# Editing a nanobody against Staphylococcus SprT-like protein

Target, the SprT-like protein from Staphylococcus: MNNQELQKLTESIAMNDFNQPFQHRVFFNKRLRTTGGRYMLESHHIEINPKQYETYGKQALIDIIKHELCHYFLHIEGKGYQHKD

Starting nanobody, numbered sequentially rather than by an antibody scheme: QVQLVESGGGSVQAGGSLRLSCAASGYTLSTYLVGWFRQAPGKEREGVAALLGSTGSTYYADSVKGRFTVSLDNAKNTVYLQMNSLKPEDTALYYCAAASSIPSFGFYPEDVDYWGQGTQVTVSA

Predicted starting complex, target first:
């Protein structure tokens, strides 16, 4: 799976599971060691550890994408909203 | 130029309380994942608590849940760790930390972009 395919998959999951468009970039970062992915707070892009797909298959990749999309949408939407629970 | 400065460490008897402070200069903590790590003698540095400045979401290690509270004062650009019901096993060097990303699996030292110098907490039986 290349970065273009990763981008399309992530955009599909955003619409299907979150009913919102993903409007930023996602790509593989081979330098990630322990994390499966990360959401970048300043640029709003998502980085994925390619070993997650290579080692554990497509479902593991999808689960990580969903997790990072959750951070993305909460961060983008949370700019004027704060809970103290 | 960019600094995290901890304060509030010290010695306390078991069952006591301490409040750690970490003042930031050179950047705004409300745009970071901020938190606290600790390192006991002979152990690896471990994550204790974290707070996402933009949403207020918090995360705690299981060993401190219900006893420790992380909070952020945006006006003072300062993150706090309120430590209640302290135990001897909480004795460690406590580090303030900030990260520019949210990792998928936990909050580990490799994810941290900025560290403070550390402040010692000692809990006697």
């Amino acid at each position: 799976m290349n970065n273009q395919e990763l981008q399309k998959l992530t955009e599909s999951i955003a619409m299907n599971d979150f009913n919102q468009p993903f409007q930023h970039r996602v790509f593989f970062n081979k330098r990630l060691r322990t994390t499966g992915g990360r959401y970048m707070l300043e640029s709003h892009h998502i980085e994925i550890n390619p070993k997650q797909y290579e080692t554990y298959g497509k479902q593991a990749l999808i689960d990580i994408i969903k997790h990072e999309l959750c951070h993305y949408f909460l961060h983008i939407e949370g700019k004027g909203y704060q809970h103290k629970d | 130029q960019v600094q995290l400065v901890e304060s509030g460490g010290g010695s306390v008897q078991a069952g006591g309380s301490l409040r750690l402070s970490c003042a930031a200069s050179g950047y705004t903590l409300s745009t970071y994942l901020v938190g606290w790590f600790r390192q006991a003698p002979g152990k690896e540095r471990e994550g204790v608590a974290a707070l996402l400045g933009s949403t207020g979401s918090t995360y705690y290690a299981d060993s401190v849940k219900g006893r420790f509270t992380v909070s952020l004062d945006n006006a003072k650009n300062t993150v706090y760790l309120q430590m209640n019901s302290l135990k001897p096993e909480d004795t460690a060097l406590y580090y303030c930390a900030a990260a520019s990303s949210i990792p998928s699996f936990g909050f580990y030292p490799e994810d941290v972009d900025y560290w403070g110098q550390g402040t010692q907490v000692t809990v006697s039986a």

All structures and outcomes below were computed, not measured.

## Candidate 1: S104→Y

S104, in the binder's CDR3, hydrogen-bonded with target T35, G37 and E68. With S104→Y, the predicted hold on the target loosened, so the starting design stayed on as the current lead. No reliable pose emerged for the tyrosine. Serine fitted closely against the target backbone, where there was probably too little room for an aromatic ring.

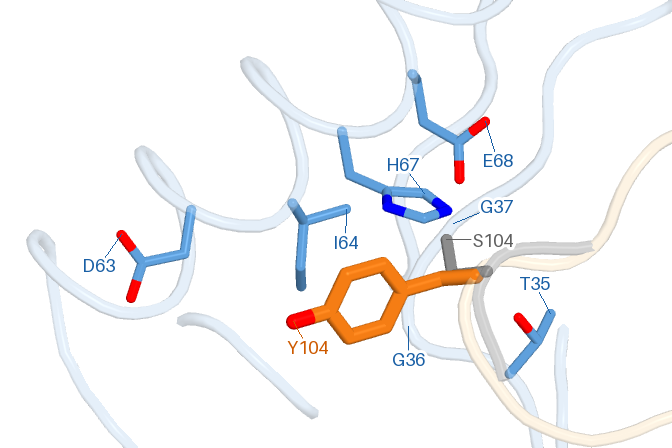
S104→Y near target T35, G37 and E68, with the old side chain gray, the new one orange and target residues blue. Dashes in these pictures mark polar contacts in a single prediction; only those that persist from model to model count as bonds in the text.

## Candidate 2: Y108→F

Binder Y108, also in CDR3, had no consistent contact with the target. Given Y108→F, the nanobody was expected to bind about the same. The phenylalanine rested on target T34 and binder S104 settled against target E68, but binder E110 lost a hydrogen bond to T34. These changes may have cancelled out, and the edit was dropped.

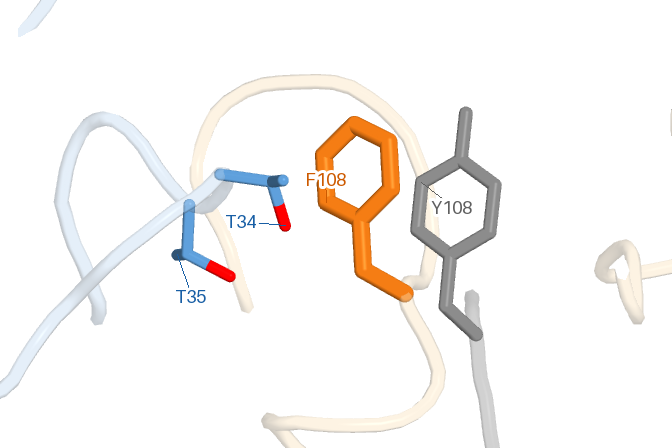
Y108→F beside target T34 and T35.

## Candidate 3: I102→T and F105→K

In CDR3, I102 paired its backbone with target Y39 and lay against Y39, L41 and H71, while binder F105 touched target G36 and I64. Due to I102→T and F105→K, the modelled interaction was severely undermined. The binder could not be placed with confidence. Trading hydrophobic side chains for polar and charged ones likely removed important packing, though the blame could not be divided.

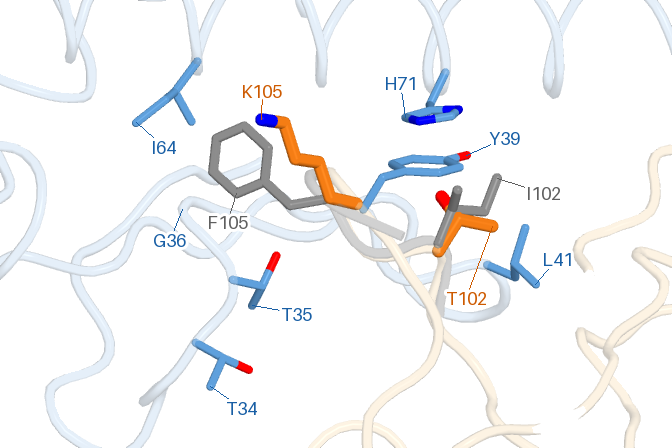
I102→T and F105→K with target G36, Y39, L41, I64 and H71.

## Candidate 4: G56→T and I102→T

G56 in CDR2 had no lasting target contact, whereas I102 sat among target Y39, L41 and H71. Checked in silico, threonine at both positions looked like a large downgrade. There was no dependable pose to inspect. Suspicion fell on I102→T, shared with the previous candidate, because threonine keeps isoleucine's branching but offers less nonpolar surface.

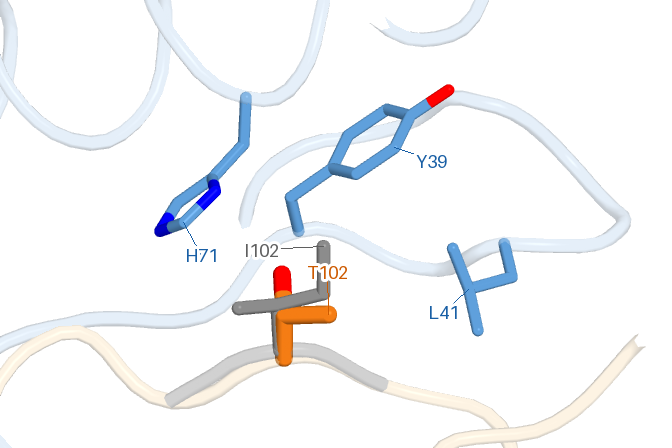
I102→T among target Y39, L41 and H71.

## Candidate 5: E110→D

E110 in CDR3 leaned on target loop residue T34 and hydrogen-bonded to its backbone and side chain. With E110→D in place, the current lead was roughly matched in predicted binding, and was kept. The shorter aspartate only grazed target R33 and T34, suggesting that those particular hydrogen bonds were dispensable, at least while the residue stayed acidic.

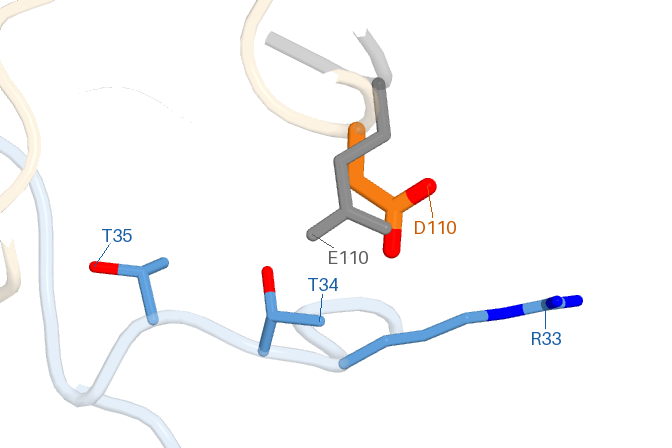
E110→D beside target R33, T34 and T35.

## Candidate 6: S101→I

S101 in CDR3 lay against R38 and M40 on a target strand. With S101→I, the binder's computed grip weakened. No trustworthy pose was found. A bulkier, branched side chain may have crowded the strand and disturbed the backbone pairing made by binder S100 and I102 on either side.

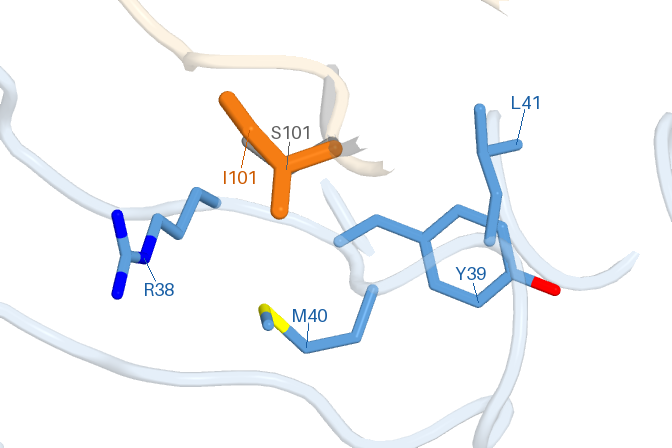
S101→I along target R38, Y39, M40 and L41.

## Candidate 7: T55→S and E110→I

T55 in CDR2 brushed target L74, H75 and Q82, and binder E110 hydrogen-bonded with target T34. Given T55→S and E110→I, the nanobody was predicted to bind far worse. Its placement was uncertain. Unlike the tolerated aspartate, isoleucine offered nothing polar to the target loop, a plausible cause, although a cost from T55→S could not be excluded.

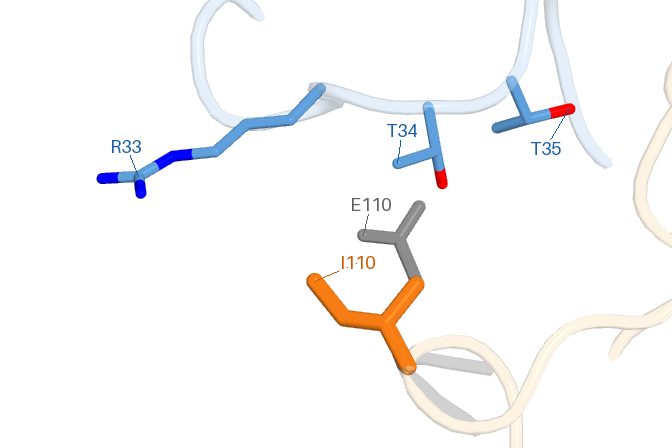
E110→I beside target R33, T34 and T35.

## Candidate 8: Y32→F

Y32 in CDR1 made only glancing contact with target L41. Under Y32→F, the modelled interaction was essentially undisturbed, and the current lead stood. Phenylalanine touched L41 just as lightly, so the tyrosine hydroxyl seemed to contribute little.

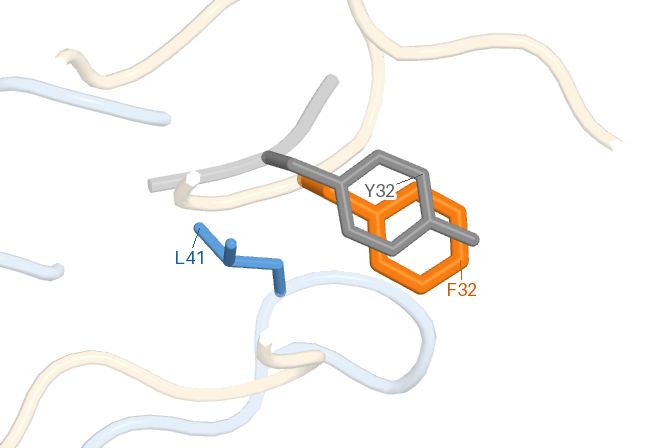
Y32→F near target L41.

## Candidate 9: G56→T

This time G56, the CDR2 residue with no regular target partner, was changed alone. Checked computationally, G56→T looked like a wash and was not kept. Threonine found no partner either, and binder F105 lost its contact with target I64. The neutral result pointed to I102→T as the main problem in candidate 4.

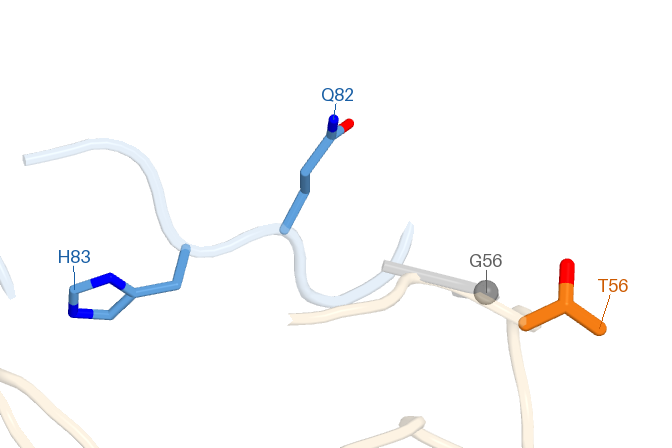
G56→T with target Q82 and H83.

## Candidate 10: G56→S and I102→R

These edits changed the uninvolved binder G56 together with I102, which nestled against target Y39, L41 and H71. Had G56→S and I102→R gone ahead, the current lead would have been by far the better predicted binder. No convincing pose appeared. Since position 56 had tolerated threonine, arginine was the likelier culprit, being long and charged at a site that accommodated a compact hydrophobic group.

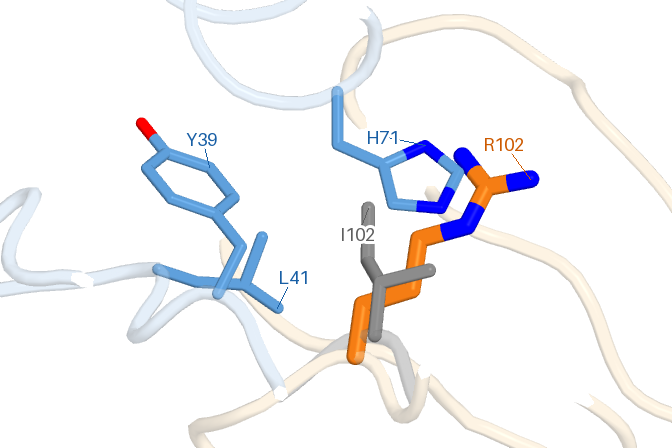
I102→R among target Y39, L41 and H71.

## Candidate 11: Y32→L and S100→K

Binder Y32 skimmed target L41, and S100 in CDR3 formed a backbone-to-backbone hydrogen bond with that same residue. With Y32→L and S100→K, the predicted hold tightened, and this candidate became the current lead.

L32 still only skimmed target L41, and K100 kept the backbone bond, so the contacts did not explain the gain. Lysine might have complemented the nearby acidic target E42, but this pair alone could not show which edit mattered.

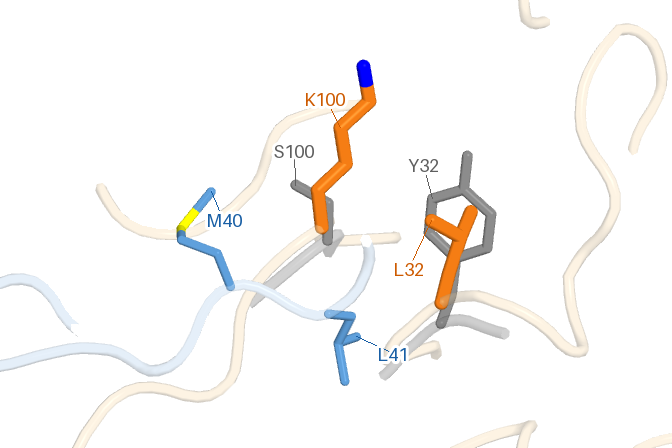
S100→K and Y32→L near target M40 and L41.

## Candidate 12: L52→A

L52 in CDR2 rested against target L41. Given L52→A, the nanobody was expected to bind better, and the edit joined Y32→L and S100→K in the current lead.

Alanine made no steady contact itself, but the pose shifted. Binder T55 left target K79 for the helix residues L74 and H75, and binder E110 gained a hydrogen bond to target T35. In exchange, binder I102 lost its packing against target Y39, and binder S104 its backbone bond to T35. Removing bulk probably let the nanobody settle into a better overall fit.

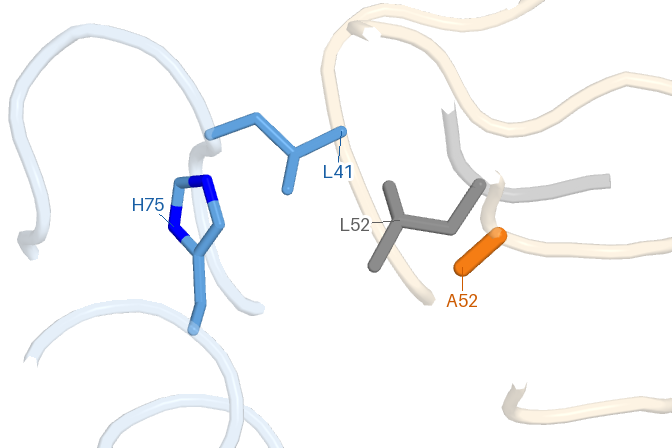
L52→A with target L41 and H75.

## Candidate 13: T31→I and S54→R

T31 in CDR1 lightly touched target L41, and S54 in CDR2 grazed target L41 and H75. Due to T31→I and S54→R, the computed interaction was badly undermined. I31 remained marginal, while R54 lay against target H75 and G78. Those added contacts did not account for the loss. One possibility was that arginine brought unwelcome positive charge toward target K79 and K84, but neither edit was tried alone.

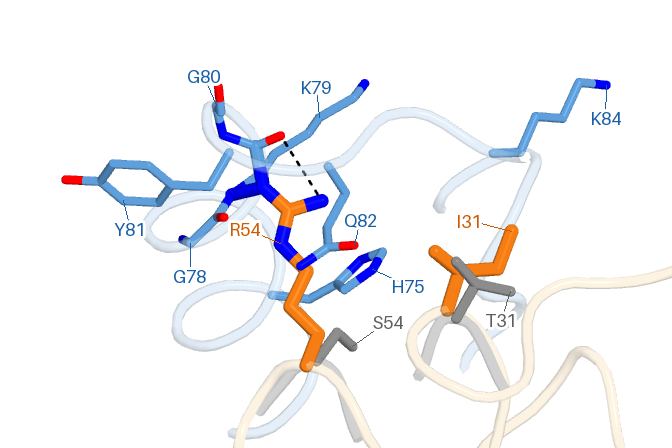
S54→R and T31→I with target H75, G78, K79 and K84.

## Candidate 14: T55→P

In the current lead, binder T55 sat against target L74 and H75. Checked in silico, T55→P looked like a major downgrade. Proline kept no stable contact with the target, and the hydrogen bond from binder Y27 to target E42 also disappeared. Proline restricts the backbone and lacks an amide hydrogen, so it may have reshaped CDR2 and drawn it away from the helix.

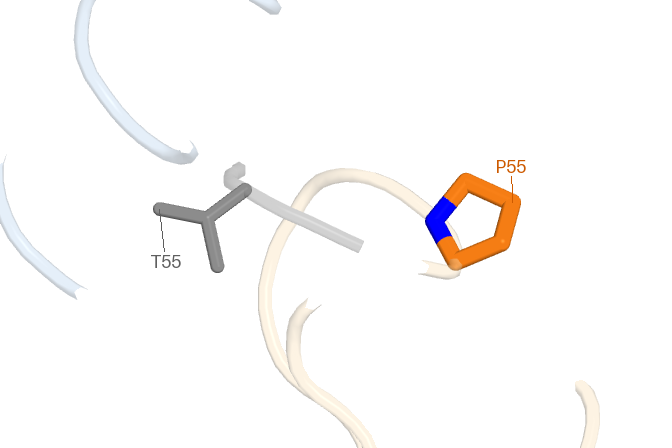
T55→P with the old binder laid onto the new pose, and no target residue close enough to draw.

## Candidate 15: S101→K and F105→M

Binder S101 touched target R38 and M40, while binder F105 now lay on target I64 and H67. Had S101→K and F105→M gone ahead, the current lead would have been much the stronger binder in the predictions.

K101 kept serine's partners but put its positive charge close to target R38. M105 left the helix and merely brushed target T35. Binder K100 and S104 gained contacts with target E42 and T35 respectively, while binder E110 lost contacts with target R33 and the T35 backbone. Charge repulsion and lost aromatic packing were both plausible causes.

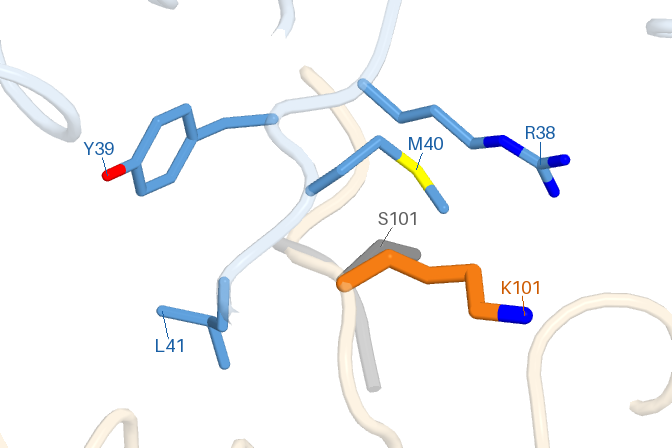
S101→K along target R38, Y39, M40 and L41.

## Candidate 16: K100→S

This edit restored the original serine at binder position 100, where lysine paired its backbone with target L41. With K100→S, the predicted hold loosened. The backbone bond survived, but binder Y27 lost its hydrogen bond to target E42. The reversal showed that lysine contributed in this background, perhaps through electrostatics or by helping to position CDR1. It left the value of Y32→L unresolved.

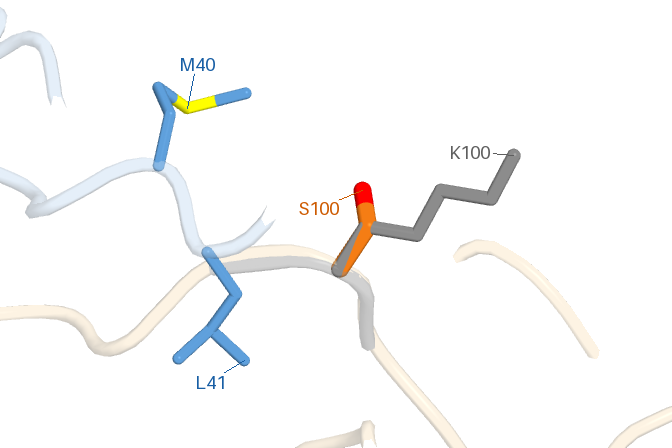
K100→S near target M40 and L41.

## Candidate 17: S101→A

This edit removed the hydroxyl from binder S101, next to target R38 and M40. Given S101→A, the nanobody was predicted to bind worse. Alanine touched the same residues, so the contacts offered no explanation. Because isoleucine had also fared poorly, the position may have needed a side chain both small and polar, possibly to support the shape of CDR3.

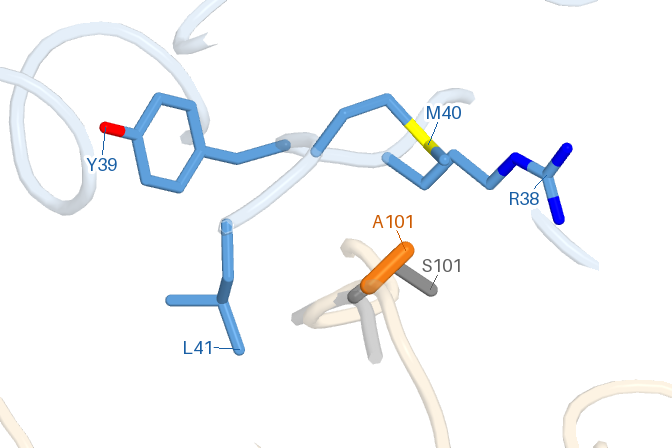
S101→A along target R38, Y39, M40 and L41.

## Candidate 18: S57→Y and A99→F

S57 in CDR2 just reached target H71 and L74, and A99 in CDR3 just reached target L41. Due to S57→Y and A99→F, the modelled interaction was weakened. Y57 settled on target H71, while F99 stayed peripheral. Binder Y27, T55 and E110 lost contacts with target E42, L74 and the T35 backbone, respectively. Either added ring might have nudged the nanobody out of position.

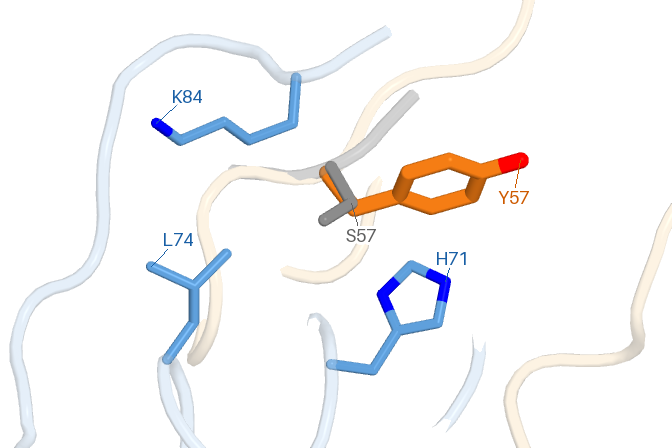
S57→Y with target H71, L74 and K84.

## The final design: Y32→L, L52→A and S100→K

Candidate 12 was the best overall. Its predicted binding was far better than that of the starting nanobody, and its interface was modelled with confidence.

Final sequence: QVQLVESGGGSVQAGGSLRLSCAASGYTLSTLLVGWFRQAPGKEREGVAALAGSTGSTYYADSVKGRFTVSLDNAKNTVYLQMNSLKPEDTALYYCAAAKSIPSFGFYPEDVDYWGQGTQVTVSA

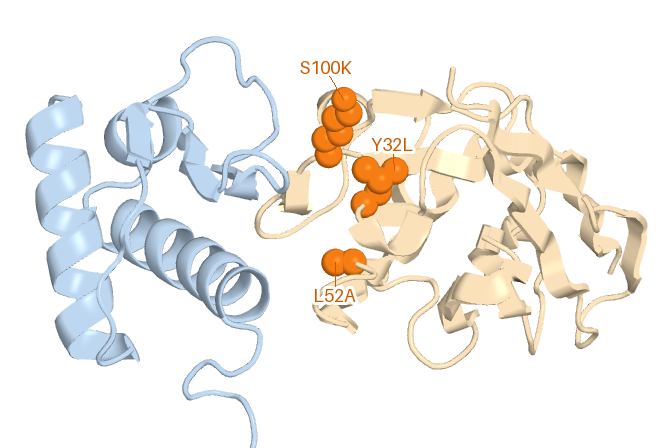
The final complex, with the target pale blue, the binder pale orange and the side chains changed from the start as orange spheres.

## What this target wants from a binder

The predictions favored a CDR3 laid along the target strand, with the backbones of binder K100, I102 and S104 bonded to target L41, Y39 and G37. Lysine was preferred over serine at 100, and serine over alanine or isoleucine at 101. Position 102 appeared to need a hydrophobic side chain against target L41 and H71, and 104 a small polar one able to bond with target E68. Binder F105 covered target I64 and H67, though the case for its ring rested on paired edits only.

Around that core, binder Y108, E110 and D111 met the target loop from R33 to T35, and either acid had served at 110 in the starting background. Binder Y27 bonded to target E42. In CDR2, the predictions favored a small residue at 52, with T55 resting on target L74 and H75.

The clearest things to avoid were bulk at binder positions 101 and 104, polar or charged residues at 102, and proline at 55. Paired edits also cast doubt on positive charge beside target R38, a hydrophobic residue at binder position 110, and large side chains added at the rim of the interface.